# Fitting an antibody to the repressor of dicB

Let's begin with the surface our antibody covers: a helix displaying a leucine and a tyrosine, a neighboring loop with acidic side chains, and a lysine at the edge. It belongs to the Escherichia coli repressor protein of division inhibition gene dicB.

Here is the target: MLKTDALLYFGSKTKLAQAAGIRLASLYSWKGDLVPEGRAMRLQEASGGELQYDPKVYDEYRKTKRAGRLNNENHS

And here is the starting antibody Fv: VH: EVQLVQSGAEVKKPGSSVKVSCKASGYNINVFALHWVRQAPGQGLEWIGEIRALNDDTKYNQKFKDRATLTVDKSTSTAYMELSSLRSEDTAVYYCARQRTVSGPYGFDVWGQGTLVTVSS VL: DIQMTQSPSSVSASVGDRVTITCKASQSISDYLAWYQQKPGKSPKLLIYKGNNLESGVPSRFSDSGSGTDFTLTISSLQPEDFATYFCQQTKELPLTFGGGTKVEIK

Structure prediction before any mutation:
């Protein structure tokens, strides 16, 4: 679940934070491109399934991040 | 209620163009991609392309890339599909369809009623 | 492009029968598959999307199974309203591609 897609669906950072069950300040601590996996199912429910949690997206992200970290260590 | 309402049936001559409209209502057209699909008589479904209204991002099936143009008028919430250099094999029902989720196609949950385009001399 | 091969092309069945329709992808599509029902003169209707997500209002007699390349739509007890043409669609990559369809007819 991309942060940009969730923001687009809910229309504002305040509405996204409310749907995720967090304070707006906590939203600004979200790193990377994805909604934190622990919040994704709540956002799926809040959107009536129009935002989808897909575990494979997070599995692939972690796999790519690990590969990118190895590449960065070899890349100047 | 989410609805897609298409323009009426058209009869065209070979070599001409057609522009089919698709008016969206009941949702924000900037949030979900809109897809175009056709179905020749008695045949299956063929994907033409998609458009994201927010940024006018388009993706086409390579088969149609040189002849199809997808556009959106955000002010009227209306999408358009134009197909040029028409041939008899372009005779089909043309559908617009909304993707089920924001992030990926994952199927199409709302379909227009279809627009029959007949190409004959 | 990912080709979707659907079989059978048609099936004759009676009310109450169990009907199975298969769809095979030319390469792995994980669980990125959708199923549609289409009645004559009507738009396709989404039944199932991305694995086992049953669309709202679709009866529980509809289910799918499989992942990777081989998928099956099952109608556990065929009802009169289920006589239609059924399509699969891969949703893994562009261009999106559909199976050729399976017409379910009254025997």

Numbering runs sequentially along each chain, and I call antibody residues heavy or light. Every structure and binding effect here is computed, and none is measured.

At the outset, heavy Val31, Phe32 and Leu54 cover the target's Leu8 and Tyr9. The third heavy loop follows the target's Gly49 to Gln52, with heavy Arg98 forming a salt bridge to target Glu50. The light chain meets target Asp54 and Lys56. We compare each mutant with the best design so far, which I call the parent.

## The helix and the acidic loop

We start with heavy Val31 to Tyr, heavy Phe32 to Tyr and light Ser30 to Asp. The valine rests on target Leu8 and Tyr9, the phenylalanine on Tyr9 and Glu50, and the serine grazes Lys56. So, mutant versus parent: predicted binding is far weaker. No reliable pose emerges. Perhaps the helix leaves no room for larger, more polar groups, but we cannot separate the mutations.

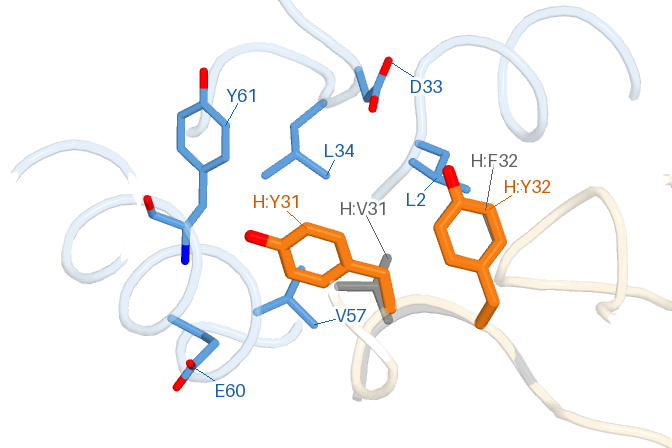
Heavy Val31 and Phe32 to Tyr, old binder overlaid on the new pose, with old side chains gray, new ones orange and target residues, including Leu34 and Tyr61, blue. These views use one predicted model apiece and draw its polar contacts as dashes; the text goes by what most predictions agree on, which may be fewer bonds.

Next come heavy Asp57 to Ser, Ser103 to Arg and Asp109 to Gly. Heavy Asp57 has no lasting contact, Ser103 brushes target Asp5, and Asp109 sits near target Glu50. This mutant is predicted to enhance affinity and becomes the parent. The arginine forms a salt bridge with target Asp5, and the glycine removes a like-charge pairing. Either could suit this acidic surface, even though some packing on target Leu8, Tyr9 and Glu50 is lost.

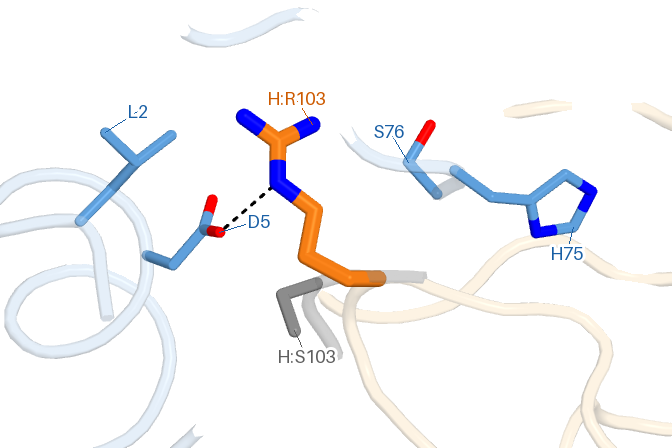
Heavy Ser103 to Arg, with target Leu2, Asp5, His75 and Ser76.

Now take heavy Thr101 to Tyr and light Thr91 to Tyr. Only the heavy threonine touches the target, at Gln52. Predicted affinity goes down. The heavy tyrosine spreads across target Gly49, Glu50 and Gln52, but heavy Arg100 loses its hydrogen bond to the backbone of target Gly48. The ring may nudge the loop out of place.

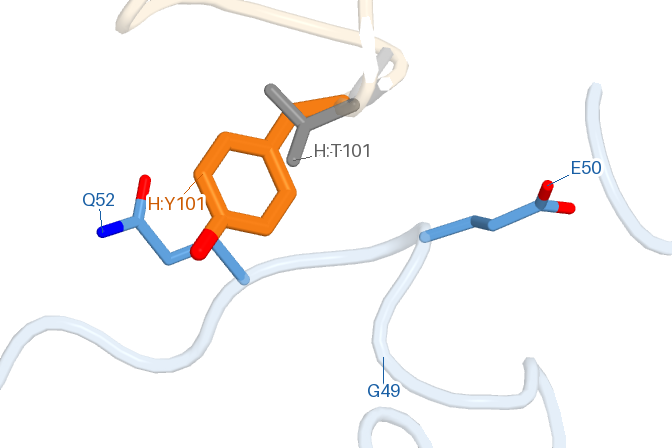
Heavy Thr101 to Tyr, with target Gly49, Glu50 and Gln52.

Consider heavy Val102 to Tyr, heavy Arg103 to Leu and light Lys92 to His. The valine sits against target Asp5 and Leu51, bonding backbone to backbone with Glu50. The arginine pairs with Asp5, and the lysine has no steady partner. With these in place, the model has the binder falling far short of the parent. Its pose is uncertain, plausibly from crowding the valine's site while removing a salt bridge.

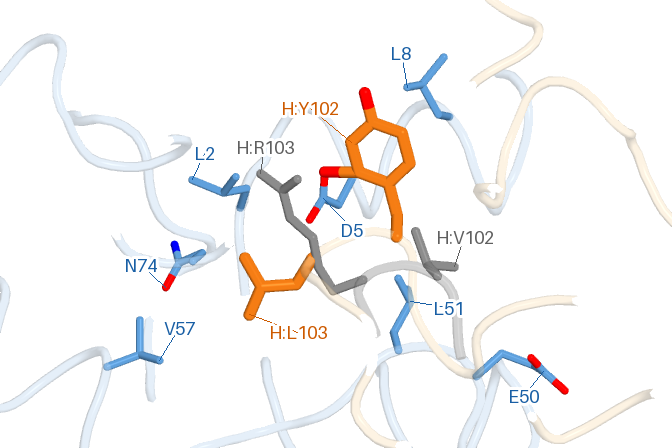
Heavy Val102 to Tyr and Arg103 to Leu, with target residues including Asp5, Glu50 and Leu51.

What about heavy Arg103 to Ser, heavy Tyr106 to Asp and light Lys92 to Tyr? The arginine holds target Asp5, Tyr106 skims target Gln52, and the lysine is free. The model suggests lower affinity. The serine hardly reaches Asp5 and the other replacements add no firm contact, so the missing salt bridge is a likely contributor.

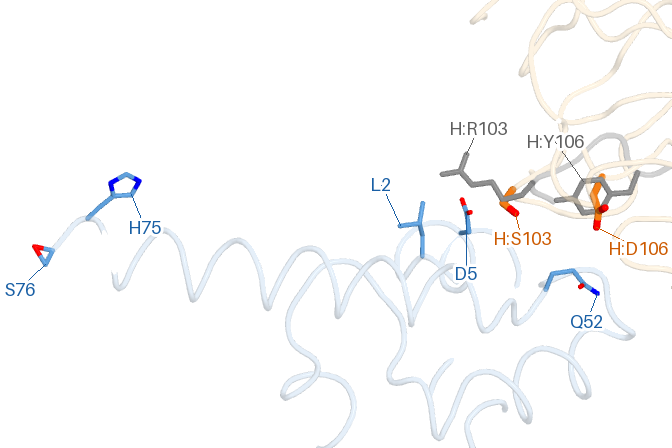
Heavy Arg103 to Ser and Tyr106 to Asp, with target residues including Asp5 and Gln52.

We turn to heavy Thr101 to Leu and light Thr91 to Gln, replacing the threonine on target Gln52 and the uninvolved one. Computed affinity is about maintained, and the parent stays. The leucine leans on target Glu50, and packing on Leu8 and Tyr9 returns, while the bond to target Gly48 goes. Gains and losses may cancel.

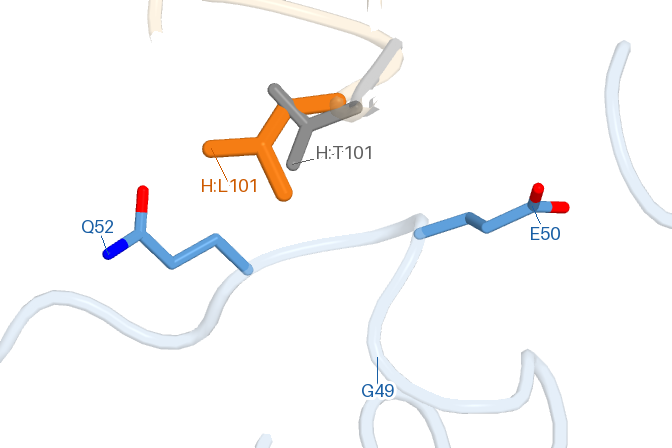
Heavy Thr101 to Leu, with target Gly49, Glu50 and Gln52.

Now we try heavy Arg100 to Met, Arg103 to Ser and Gly104 to Arg. The old arginines engage target Gly48 and Asp5, and the glycine has no stable contact. Against the parent, this mutant is predicted to bind more weakly. It adopts a different pose, with heavy Arg104 bridging to target Glu50 and the methionine and serine only brushing the surface. Apparently the new bridge cannot replace what is lost.

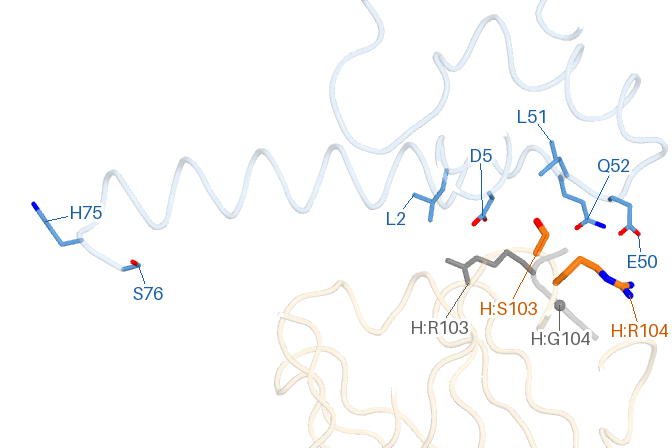
Heavy Arg103 to Ser and Gly104 to Arg, with target residues including Asp5 and Glu50.

## Around the target's Leu8 and Tyr9

Here we have heavy Val31 to Met, Arg100 to Gln and Val102 to Leu. On the target, the originals meet Leu8 and Tyr9, the Gly48 backbone, and Asp5, Glu50 and Leu51, respectively. The prediction classes this mutant as strongly affinity-lowering. There is no trustworthy pose to inspect, but both valine replacements remain hydrophobic, so shape may matter as well as greasiness.

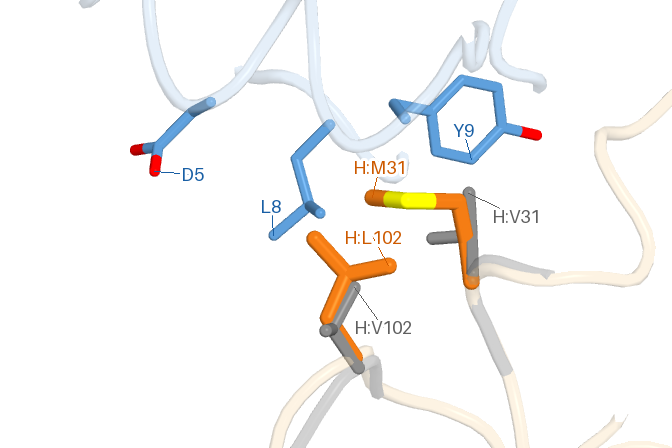
Heavy Val102 to Leu and Val31 to Met, old binder overlaid on the new pose, with target Asp5, Leu8 and Tyr9.

Take heavy Phe32 to Lys and Leu54 to Trp. The phenylalanine lies against target Tyr9 and Glu50, while the leucine just reaches Leu8. Modelled affinity goes sharply down, and the pose is unresolved. Lysine might seem a natural partner for glutamate, but it probably cannot replace the ring's packing. The bulky tryptophan could also be responsible.

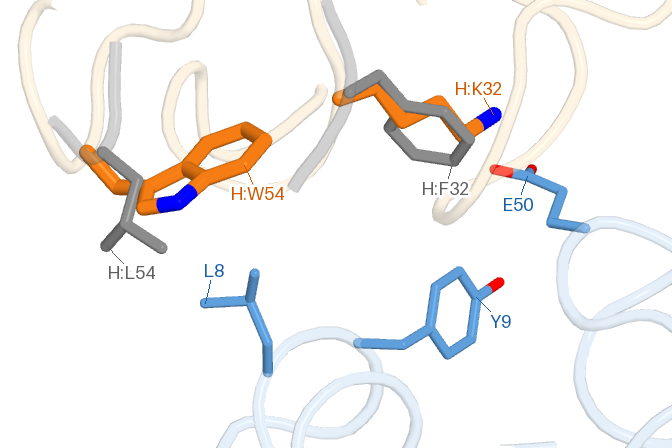
Heavy Phe32 to Lys and Leu54 to Trp, with target Leu8, Tyr9 and Glu50.

Next are heavy Ala33 to Tyr and Leu54 to Tyr. The alanine has no steady contact, and the leucine grazes target Leu8. With these in place, the binder is expected to outbind the parent, and we carry both forward. The pose shifts: heavy Tyr54 settles on target Leu8, heavy Tyr33 brushes target Asn74, and heavy Arg52 gains a salt bridge to target Asp5. Packing on target Tyr9 and Glu50 returns too, so the benefit may come from reseating the whole interface.

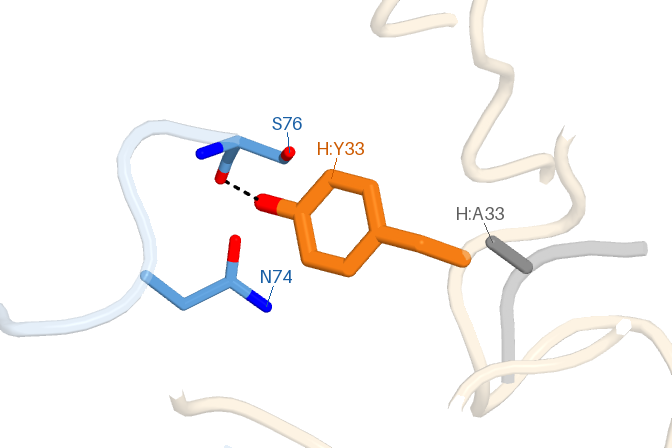
Heavy Ala33 to Tyr, with target Asn74 and Ser76.

## Around the target's Asp5 and tail

Now consider heavy Asn30 to Asp and Tyr33 to Ala, where the old residues lightly touch target Leu8 and Asn74. The model suggests affinity is lower than before. The aspartate still grazes Leu8, but the pose moves, undoing the heavy Arg52 bridge and heavy Tyr54 packing. Heavy Tyr33 may therefore help position its neighbors, though the added charge could matter too.

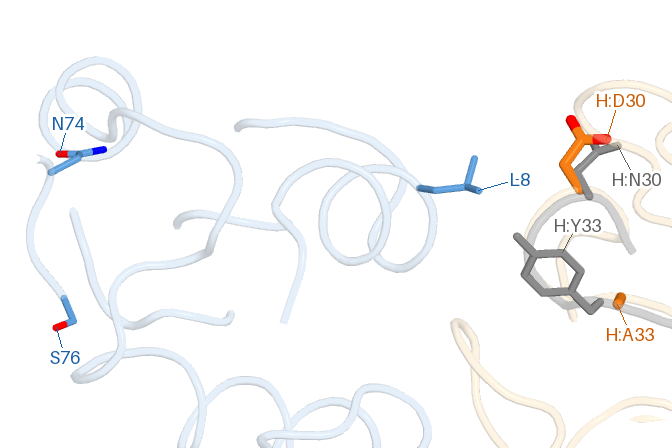
Heavy Tyr33 to Ala and Asn30 to Asp, with target Leu8, Asn74 and Ser76.

We move to heavy Arg103 to Ser and light Lys92 to Tyr. The arginine now touches target Leu2 and Asn74 besides bridging to Asp5, and the lysine skims His75. Computed affinity is much worsened. In a shifted pose, the new tyrosine meets target Glu73 and the heavy chain picks up target His75. These tail contacts seem a poor exchange for the salt bridge.

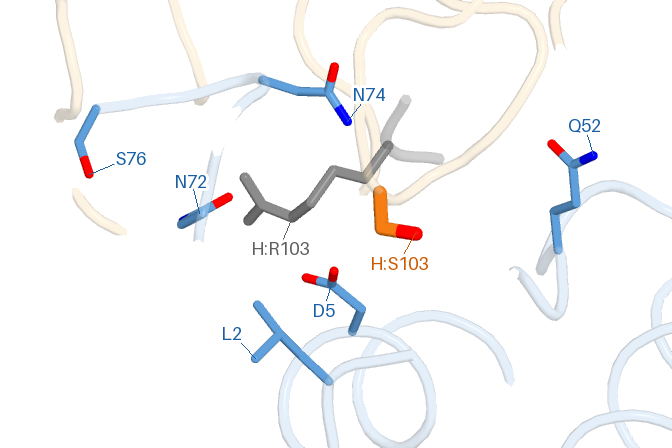
Heavy Arg103 to Ser, with target residues including Leu2, Asp5 and Asn74.

Suppose we combine heavy Tyr33 to Ala and Arg103 to Ser. Both originals reach target Asn74, and the arginine also holds Leu2 and Asp5. So, versus the parent, predicted binding is weaker. Neither small replacement makes a firm contact. The binder shifts and gains light-chain contacts with target Asp54 and Lys56, which may cushion the loss.

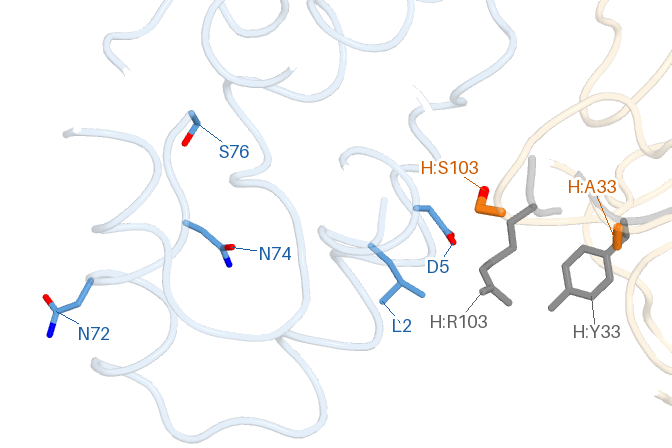
Heavy Arg103 to Ser and Tyr33 to Ala, with target residues including Leu2, Asp5 and Asn74.

Then come heavy Tyr33 to Gln and light Lys92 to Ser, whose original side chains only brush target Asn74 and His75. This mutant is predicted to be strongly affinity-lowering. Neither replacement holds the target, and the pose shifts. Such faint contacts don't explain so large a drop, although a positioning role for the ring would fit.

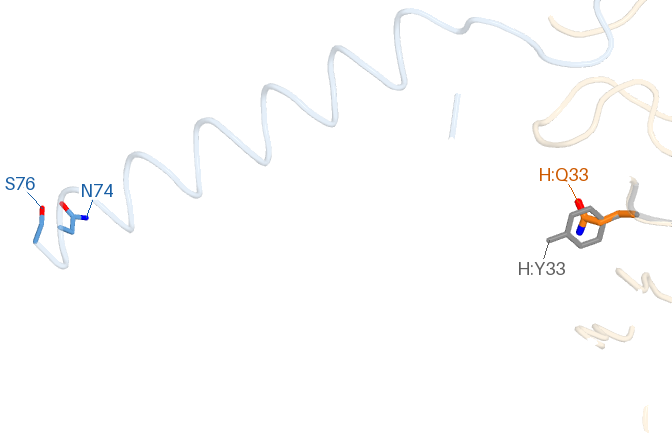
Heavy Tyr33 to Gln, with target Asn74 and Ser76.

## The second heavy loop and its neighbors

Take heavy Asn55 to Asp and Thr58 to Ala, at positions with no lasting target contact. Predicted affinity goes up, and this becomes the parent. Neither new residue touches the target steadily, but heavy Gly104 gains a backbone hydrogen bond with target Ser76. The effect may be indirect, through loop shape, and the contacts leave its cause open.

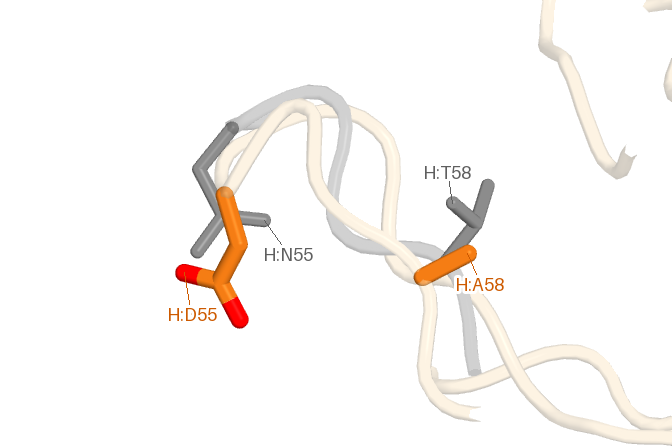
Heavy Asn55 to Asp and Thr58 to Ala, with no target residue close enough to draw.

Next we have heavy Glu50 to Tyr, Gln99 to Tyr and Pro105 to His. The antibody's glutamate hydrogen-bonds to target Ser76, the glutamine grazes that serine, and the proline has no steady partner. With these in place, the binder is predicted to underperform the parent badly. No replacement engages the target, and the shifted pose loses packing on target Leu2, Tyr9 and Ser76. Added bulk may disturb how the loops sit together.

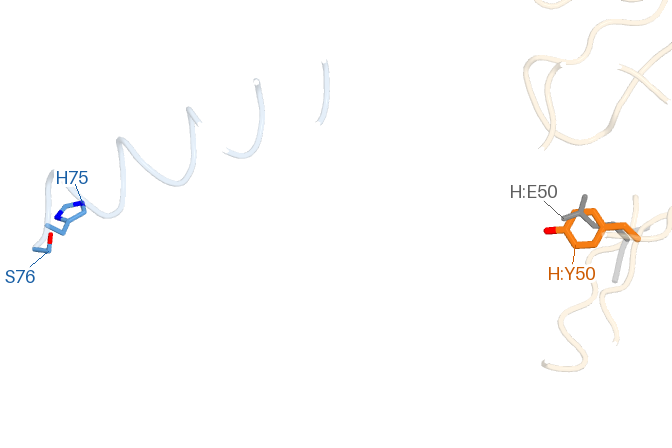
Heavy Glu50 to Tyr, with target His75 and Ser76.

Consider heavy Val31 to Phe, Phe32 to Arg and Arg103 to Gln. The first two cover target Leu8, Tyr9 and Glu50, while the third holds Leu2, Asp5 and Ser76. The model suggests far lower affinity and offers no dependable pose. Disturbing the hydrophobic patch while deleting a salt bridge probably removes too much support.

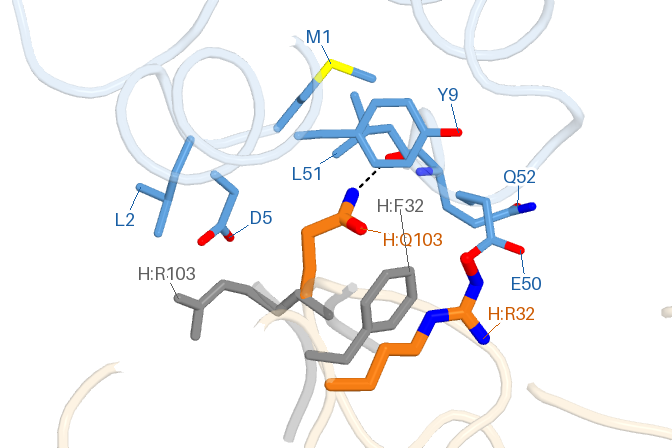
Heavy Arg103 to Gln and Phe32 to Arg, with target residues including Asp5, Tyr9 and Glu50.

What about heavy Asn28 to Leu, Arg52 to Lys and Tyr106 to Gln? The asparagine has no regular contact, the arginine bridges to target Asp5, and the tyrosine rests on target Gln52. Computed affinity is greatly worsened, with no settled pose. Lysine keeps the charge but may lack arginine's reach and hydrogen-bonding geometry, though either other mutation could be responsible.

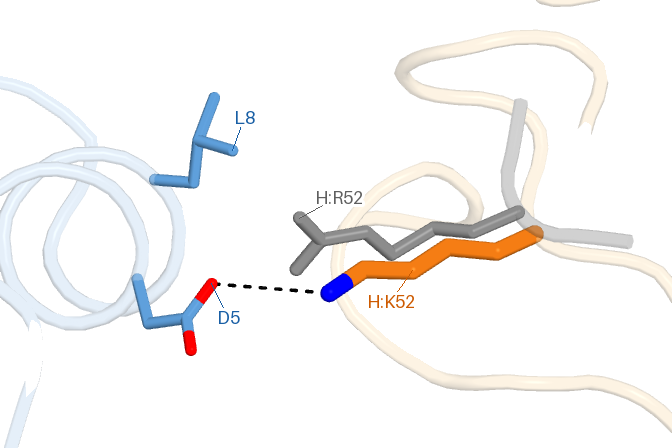
Heavy Arg52 to Lys, with target Asp5 and Leu8.

Now take heavy Tyr33 to Asn and Arg100 to Val. In this parent the tyrosine lies against target Ser76, and the arginine skims target Glu50. Mutant versus parent: predicted binding is far weaker. The binder cannot be placed with confidence. Losing the ring may again unsettle the pose, but its effect is not isolated.

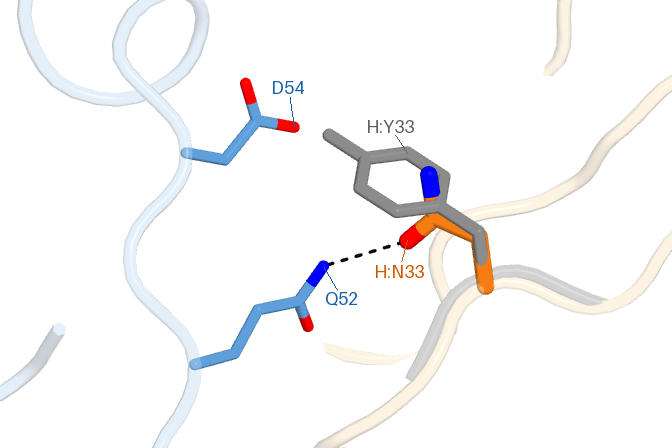
Heavy Tyr33 to Asn, old binder overlaid on the new pose, with target Gln52 and Asp54.

## The whole interface

The best design carries heavy Ala33 to Tyr, Leu54 to Tyr, Asn55 to Asp, Asp57 to Ser, Thr58 to Ala, Ser103 to Arg and Asp109 to Gly, with the light chain unchanged. Its modelled interface is confident, and it is predicted to bind far better than the start.

Here is its sequence: VH: EVQLVQSGAEVKKPGSSVKVSCKASGYNINVFYLHWVRQAPGQGLEWIGEIRAYDDSAKYNQKFKDRATLTVDKSTSTAYMELSSLRSEDTAVYYCARQRTVRGPYGFGVWGQGTLVTVSS VL: DIQMTQSPSSVSASVGDRVTITCKASQSISDYLAWYQQKPGKSPKLLIYKGNNLESGVPSRFSDSGSGTDFTLTISSLQPEDFATYFCQQTKELPLTFGGGTKVEIK

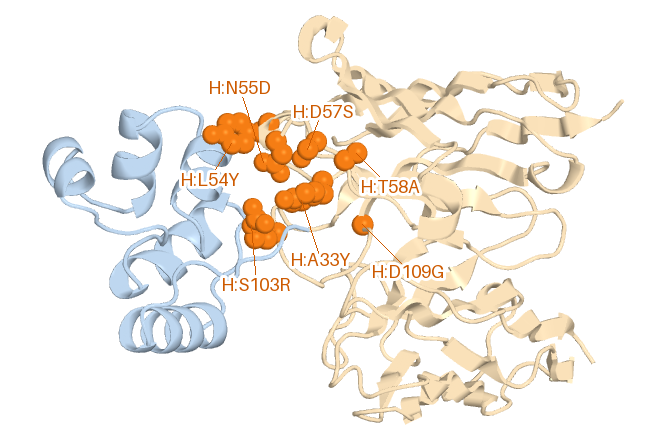
The final complex, with the target pale blue, the binder pale orange and side chains that differ from the start as orange spheres.

So what does this target want? Because the mutations come in groups, the roles of single residues remain inferences. The predictions favor well-placed positive charge: heavy Arg52 and Arg103 at target Asp5, and heavy Arg98 at target Glu50, without a competing acid at heavy position 109.

They also favor a close hydrophobic fit over target Leu8, Tyr9 and Leu51, supplied by compact valines at heavy 31 and 102 and the rings of heavy Phe32 and Tyr54. Heavy Val102 pairs its backbone with the target's loop, while heavy Thr101 and Tyr106 cover target Gln52. At the tail, target Ser76 meets the ring of heavy Tyr33 and takes hydrogen bonds from heavy Glu50 and the heavy Gly104 backbone.

The predictions disfavor mutants that enlarge those valines, make heavy Phe32 polar or charged, or give up heavy Arg103 or Tyr33. They favor keeping this arrangement intact over collecting new contacts at its expense.